User: The target is a nucleotide pyrophosphohydrolase from Gammaproteobacteria.

Target sequence: MNLLEKVLFLEQEAADFGFQWETTAQIIEQIQSECMEISEHLQSKQSMNQSGLQEEIGDLLHAVFSLCVYCQFSPQDTLKKTLEKFERRLQAVKTVAKEKKLNNLQGQSFDELMLIWNLAKKRVG

Starting antibody Fv, numbered sequentially along each chain: VH: QVQLVQSGAEVKKPGASVKVSCKASGYNITEFYMHWVRQAPGQGLEWMGRIGGRPQFVKYAPRLQDRVTMTRDTSTSTVYMELSSLRSEDTAVYYCARLAVVFEPYWGQGTTVTVSS VL: DVVMTQSPLSLPVTLGQPASISCKSSQSLQTSKGPNYLNWFQQRPGQSPRRLIYWASRRASGVPDRFSGSGSGTDFTLKISRVEAEDVGVYYCMQTFSARDTFGQGTRLEIK

The two are predicted to dock like this:
Amino acid sequence: MNLLEKVLFLEQEAADFGFQWETTAQIIEQIQSECMEISEHLQSKQSMNQSGLQEEIGDLLHAVFSLCVYCQFSPQDTLKKTLEKFERRLQAVKTVAKEKKLNNLQGQSFDELMLIWNLAKKRVG
Amino acid sequence: QVQLVQSGAEVKKPGASVKVSCKASGYNITEFYMHWVRQAPGQGLEWMGRIGGRPQFVKYAPRLQDRVTMTRDTSTSTVYMELSSLRSEDTAVYYCARLAVVFEPYWGQGTTVTVSS
Amino acid sequence: DVVMTQSPLSLPVTLGQPASISCKSSQSLQTSKGPNYLNWFQQRPGQSPRRLIYWASRRASGVPDRFSGSGSGTDFTLKISRVEAEDVGVYYCMQTFSARDTFGQGTRLEIK
Repeated sequence: MNLLEKVLFLEQEAADFGFQWETTAQIIEQIQSECMEISEHLQSKQSMNQSGLQEEIGDLLHAVFSLCVYCQFSPQDTLKKTLEKFERRLQAVKTVAKEKKLNNLQGQSFDELMLIWNLAKKRVG
Repeated sequence: QVQLVQSGAEVKKPGASVKVSCKASGYNITEFYMHWVRQAPGQGLEWMGRIGGRPQFVKYAPRLQDRVTMTRDTSTSTVYMELSSLRSEDTAVYYCARLAVVFEPYWGQGTTVTVSS
Repeated sequence: DVVMTQSPLSLPVTLGQPASISCKSSQSLQTSKGPNYLNWFQQRPGQSPRRLIYWASRRASGVPDRFSGSGSGTDFTLKISRVEAEDVGVYYCMQTFSARDTFGQGTRLEIK
């Protein structure tokens, strides 16, 4: 059983036991609270605690997949669709870079990267 | 834009029931709790209960749980609150509200229910 | 149920002066890793309530920055740095930690 199948299985097991979400808004609130915890961790003088940060990011990933399952989507299908879209766009980014005579995008400013990204999105969807 | 529009004022006798409607527009009512909050004249806010994304997800204030029923009709985007065995102390303005914390809150305009003999 | 206790219940304030309202809960409103599930609402005369603060200290959209919230666990405070005439009304704290929400009794803010 891969991890995405395990997420679905555990969410279903929890719901069968009565541990379940009651609204999508409730899950969104949880996602935003996890984002707040990550932000607070990154701003503290203890930002070097990589194990704690990793755990908080894991909690965020879980909350996002809880929303996915609550909405009756497969975590695996959902992630697959998103990665196919990113792969398509990443190939378009490489094509734009080649048109601009760039071997890679190292050294480009973030603004330049976003312009290329937005152009790639327009080309391939 | 989100709007919550409630049914009109009601005058009832003790022992009767009242059913207040709250029609929501601008969002899907299955995605949020709808809360009911009442306010007796000159008094503070009293939380009555909420109904969740599915009709079985209801929670009522303990003092009211034997007399209050909350339901919804997704086809008309409407939530209902019914309070039975009315008493004079049930005279209040009744509000429906969407109060999800990280989302913009919305309140209905309020429904005045007057219980008098 | 979680009991929410506000003080003072009546708060006369001179225009331009600060105001402070206390709210205490009968149990902690914070999980070990989560926010404090404490809200502040303002109800102006003749109007529906309006959320000012959520998660004890986060200002809701469109709320002036003279409003601030603080506190954690069981003790919370709403502050208004400079009271304006439009701030007249009743202020309620409300907890959403338990499945059954509860309000404080309200604090009536009036201009002296």

Reply: The structures and binding effects discussed here are all computed predictions, and none is an experimental result.

User: What does F to Y at position 32 of the heavy chain do?

Reply: It is predicted to impair binding. Heavy-chain F32 rests against target A25, whereas the tyrosine variant cannot be placed reliably on the target. The added hydroxyl may be hard to accommodate at this nonpolar contact. The starting design remains the template.

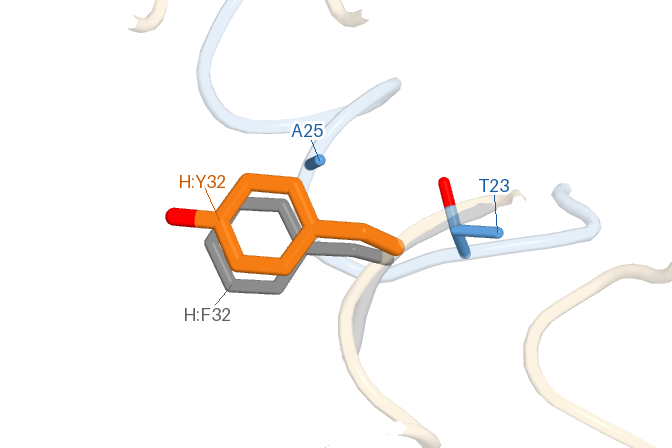
Heavy-chain F to Y at position 32, with the old side chain gray, the new one orange, and target T23 and A25 blue. In every panel, a dashed line is a polar contact in that particular model; the text counts only contacts that most of the models share.

User: And E to D at heavy-chain position 31?

Reply: Predicted binding is improved, and this variant becomes the template. Heavy-chain E31 uses only its backbone to hydrogen-bond with target T24 and A25. Aspartate keeps the backbone bond to A25, while its side chain touches T24 and hydrogen-bonds to it. The shorter reach seems to put the carboxylate where the threonine can meet it.

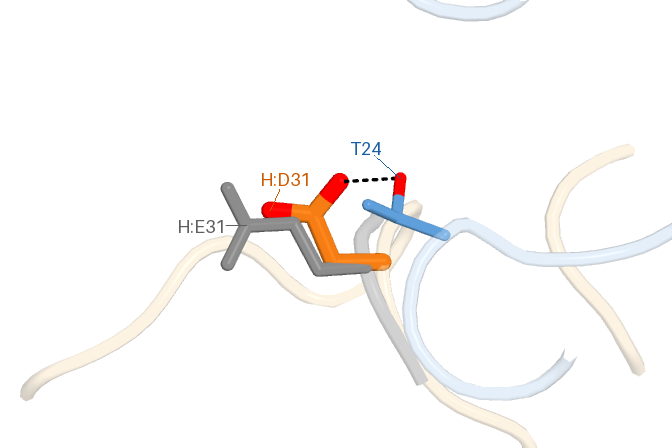
Heavy-chain E to D at position 31, beside target T24.

User: How does A to I at heavy-chain position 100 fare?

Reply: It brings a large predicted loss. Heavy-chain A100 only grazes target A25 and E29, and with isoleucine no convincing bound arrangement emerges. There is probably too little room for a branched side chain so close to the target helix.

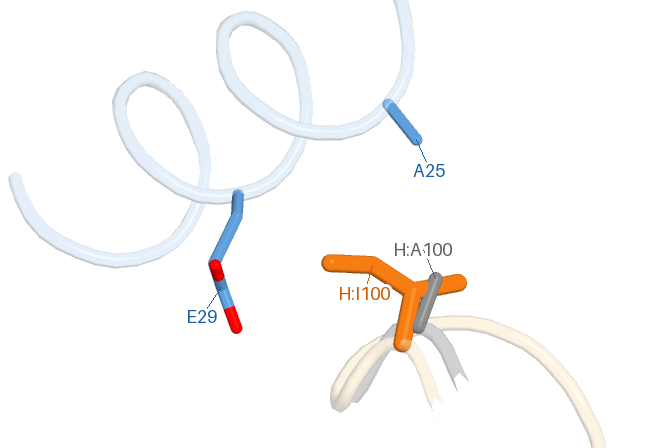
Heavy-chain A to I at position 100, with target A25 and E29.

User: What about F to I at heavy-chain position 32?

Reply: Predicted binding is sharply reduced. The phenylalanine ring lies against target A25, but the isoleucine variant has no dependable placement. Both residues are hydrophobic, which suggests that the ring's flat shape matters too.

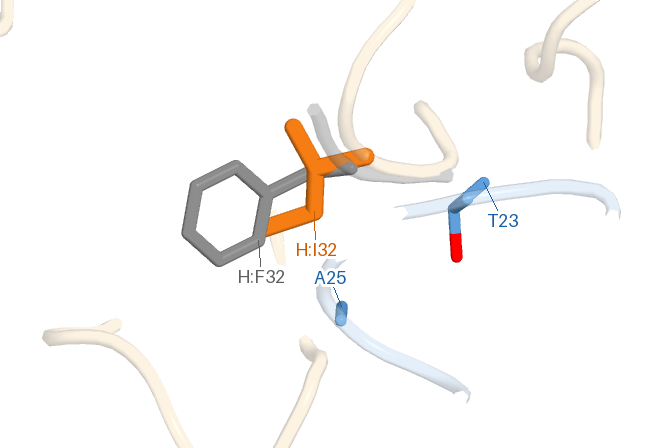
Heavy-chain F to I at position 32, near target T23 and A25.

User: What happens with Y to D at heavy-chain position 33?

Reply: This is predicted to impair binding severely. Heavy-chain Y33 hydrogen-bonds to target E22 and lies across E22 and T23, while the variant's binding geometry is uncertain. Aspartate removes the ring and would put a negative charge near a glutamate, and either could contribute.

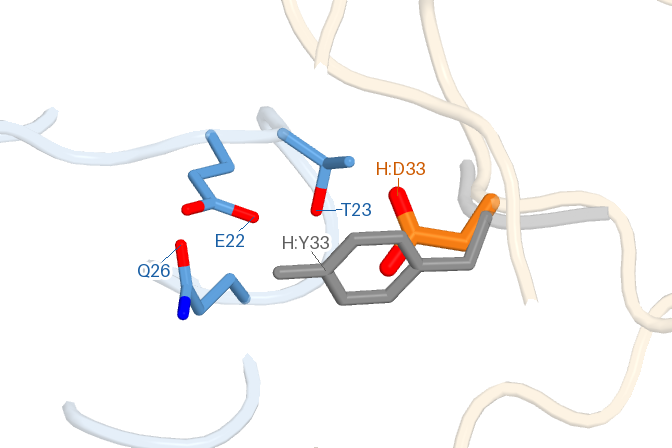
Heavy-chain Y to D at position 33, with the variant overlaid on the template's pose beside target E22, T23 and Q26.

User: And D to Q at heavy-chain position 31?

Reply: The result is a predicted loss, so aspartate stays. Glutamine makes the same kinds of contact, touching and hydrogen-bonding to target T24 and keeping the backbone bond with A25. The contacts therefore do not explain the difference.

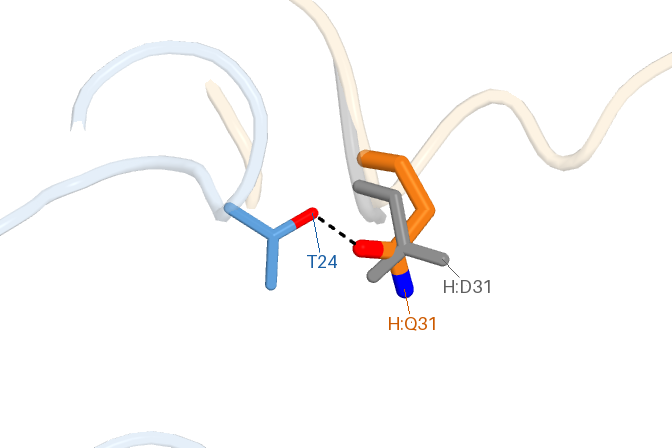
Heavy-chain D to Q at position 31, next to target T24.

User: What follows from G to Q at heavy-chain position 52?

Reply: Predicted binding is greatly reduced. Glycine hardly reaches target E22 and T23, and glutamine presses against both. However, the backbone of heavy-chain G53 loses its hydrogen bond to target E22, and that of heavy-chain V101 loses its bond to target E29. The added bulk may gain local contact by nudging the surrounding loops out of position.

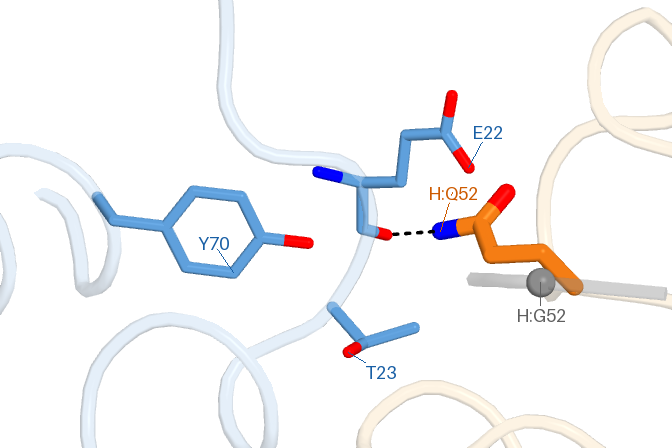
Heavy-chain G to Q at position 52, with target E22, T23 and Y70.

User: How about R to K at heavy-chain position 50?

Reply: That gives a predicted gain. Heavy-chain R50 forms a salt bridge with target E22 in the starting design but only brushes it in the template, and lysine has no consistent target contact. Elsewhere, light-chain W55 gains packing and a hydrogen bond with target E29, while the backbone bonds from heavy-chain G53 and V101 disappear. The benefit may be indirect, though this exchange does not establish a cause. The template now carries heavy-chain D31 and K50.

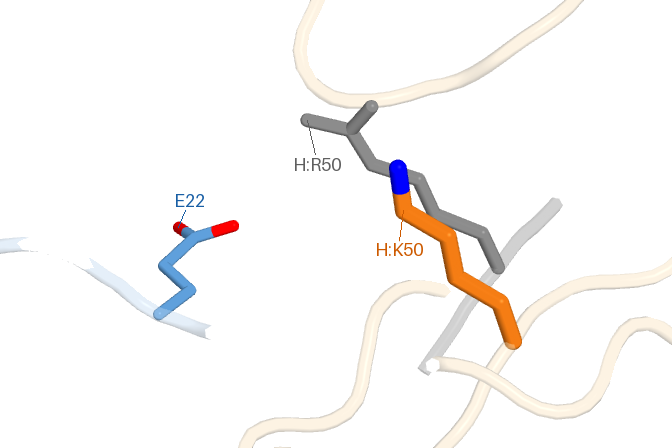
Heavy-chain R to K at position 50, shown with target E22.

User: What does G to K at heavy-chain position 53 do?

Reply: It is predicted to impair binding strongly. The glycine makes light contact with target E22, T23 and Y70, and the lysine variant yields no trustworthy complex. Although a positive charge near E22 might look attractive, this loop may need glycine's small size or backbone freedom.

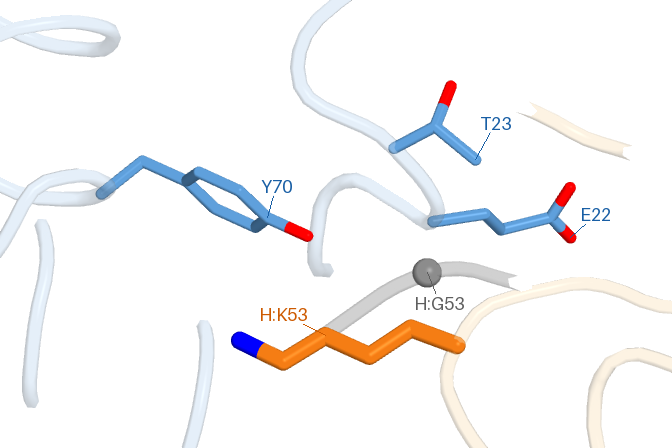
Heavy-chain G to K at position 53, near target E22, T23 and Y70.

User: And F to D at heavy-chain position 57?

Reply: Predicted binding is reduced. Heavy-chain F57 leans on target Q20 and E22. Aspartate still touches E22 but gives up Q20 and brings like charges together. Heavy-chain G53 regains its backbone bond to target E22, apparently too little to offset the repulsion and lost packing.

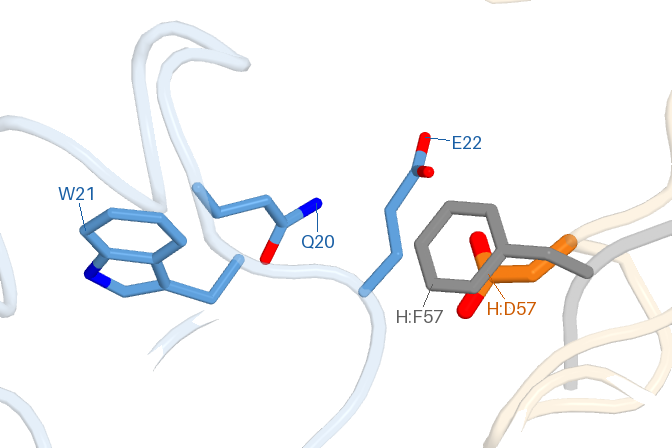
Heavy-chain F to D at position 57, beside target Q20, W21 and E22.

User: How does A to L at heavy-chain position 100 compare with the template?

Reply: There is a large predicted loss. Alanine just reaches target A25, and the leucine variant cannot be positioned with confidence. Leucine branches farther from the backbone than isoleucine does, so their shared outcome points to size more than to where the branch sits.

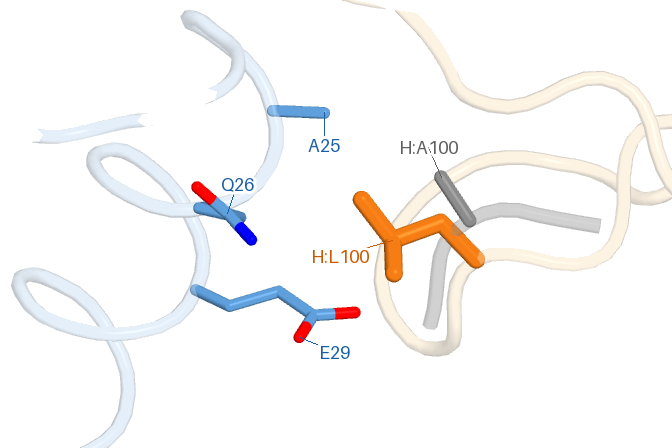
Heavy-chain A to L at position 100, with target A25, Q26 and E29.

User: What about F to W at heavy-chain position 32?

Reply: Predicted binding is much reduced. Tryptophan still sits against target A25, but neighboring heavy-chain D31 loses its packing against target T24 and its hydrogen bonds to T24 and A25. The larger ring may displace that neighbor. Together with tyrosine and isoleucine, it suggests a site closely fitted to phenylalanine.

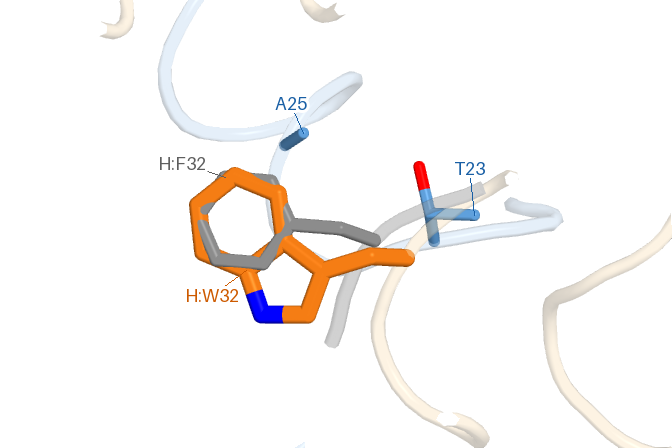
Heavy-chain F to W at position 32, alongside target T23 and A25.

User: What is the effect of F to S at heavy-chain position 103?

Reply: The substitution is predicted to impair binding substantially. Heavy-chain F103 covers target A25 and I28, a nonpolar patch on a helix, while the serine variant has no reliable bound model. A small polar side chain probably cannot replace that hydrophobic contact.

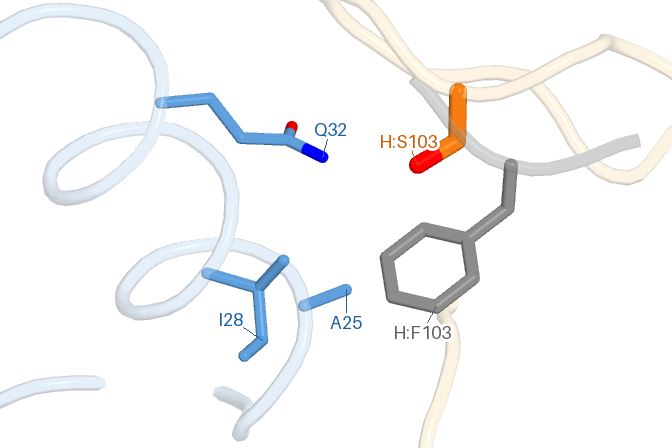
Heavy-chain F to S at position 103, with target A25, I28 and Q32.

User: And R to M at heavy-chain position 54?

Reply: A large predicted loss follows. In the template, heavy-chain R54 hydrogen-bonds to target T24, lies against Y70, and makes backbone-mediated hydrogen bonds with E22 and Y70. Methionine holds no lasting contact, and light-chain W55 also loses its hold on target E29. Methionine is long but lacks arginine's hydrogen-bond donors, which may help anchor this loop.

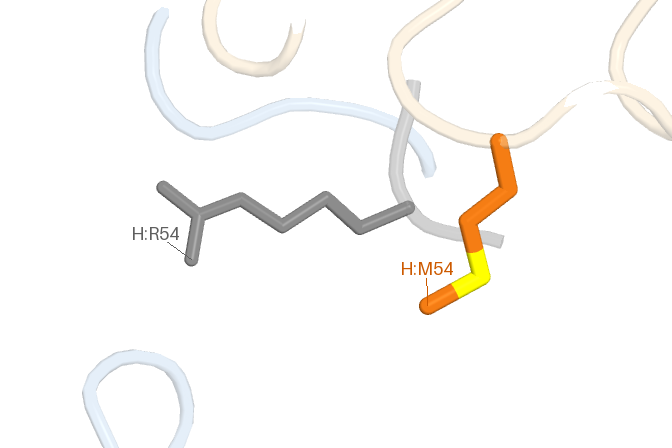
Heavy-chain R to M at position 54, with the old binder overlaid on the new pose and no target residue close enough to draw.

User: What does Y to K at light-chain position 37 do?

Reply: It is predicted to improve binding, and the variant becomes the template. Tyrosine only skims target E29, whereas lysine forms a salt bridge with it. Heavy-chain D31 also gains a backbone hydrogen bond with target T24. Pairing a flexible positive side chain with the acidic helix is the likely benefit.

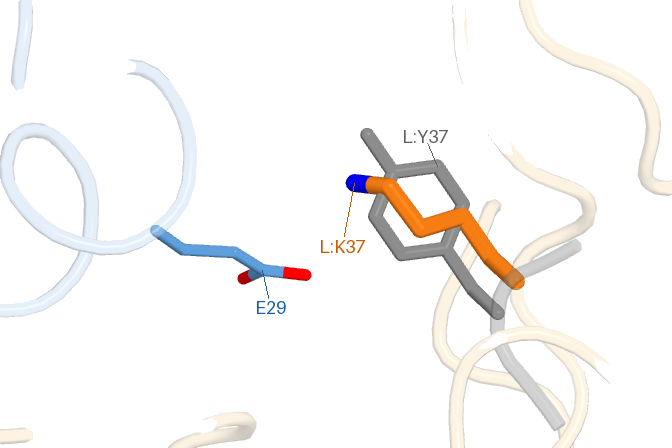
Light-chain Y to K at position 37, beside target E29.

User: Which design ranks highest overall?

Reply: It is the one combining E to D at heavy-chain position 31, R to K at heavy-chain position 50, and Y to K at light-chain position 37. Its predicted binding is greatly improved over the start, and confidence in its modelled interface is moderate.

Its sequence: VH: QVQLVQSGAEVKKPGASVKVSCKASGYNITDFYMHWVRQAPGQGLEWMGKIGGRPQFVKYAPRLQDRVTMTRDTSTSTVYMELSSLRSEDTAVYYCARLAVVFEPYWGQGTTVTVSS VL: DVVMTQSPLSLPVTLGQPASISCKSSQSLQTSKGPNKLNWFQQRPGQSPRRLIYWASRRASGVPDRFSGSGSGTDFTLKISRVEAEDVGVYYCMQTFSARDTFGQGTRLEIK

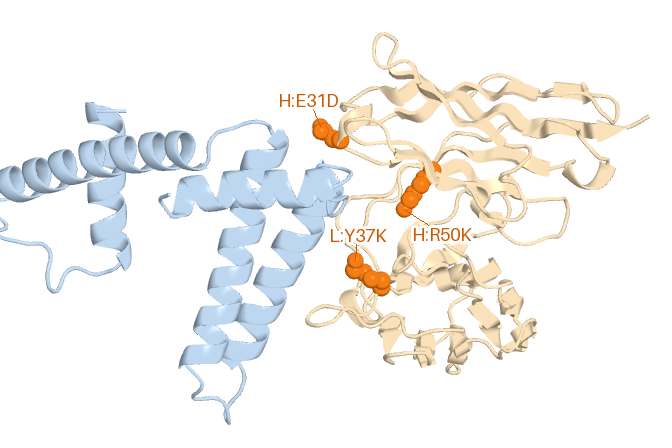
The whole final complex, with the target pale blue, the binder pale orange, and side chains that differ from the start as orange spheres.

User: What does this target want from a binder?

Reply: The predictions favor aromatic packing combined with partners for the target's glutamates. On the heavy chain, that means F32 and F103 against target A25, with F103 also covering I28, and Y33 and F57 around target E22. They also favor the short carboxylate of heavy-chain D31 at target T24, and the hydrogen bonding of heavy-chain R54 at T24 and Y70. Lysine is preferred to arginine at heavy-chain position 50, perhaps indirectly.

Target E29 is well matched by light-chain K37 and W55. The modelled interface also has salt bridges from heavy-chain K59 to target E22 and from light-chain K33 to target E55, plus packing from heavy-chain V101 and V102. Of these positions, only light-chain 37 is tested by a substitution.

The predictions argue against adding bulk at heavy-chain G52, G53 and A100, replacing the rings near target E22 with acidic residues, and changing the shape of heavy-chain F32. They favor keeping the small residues small, even where those make little direct contact.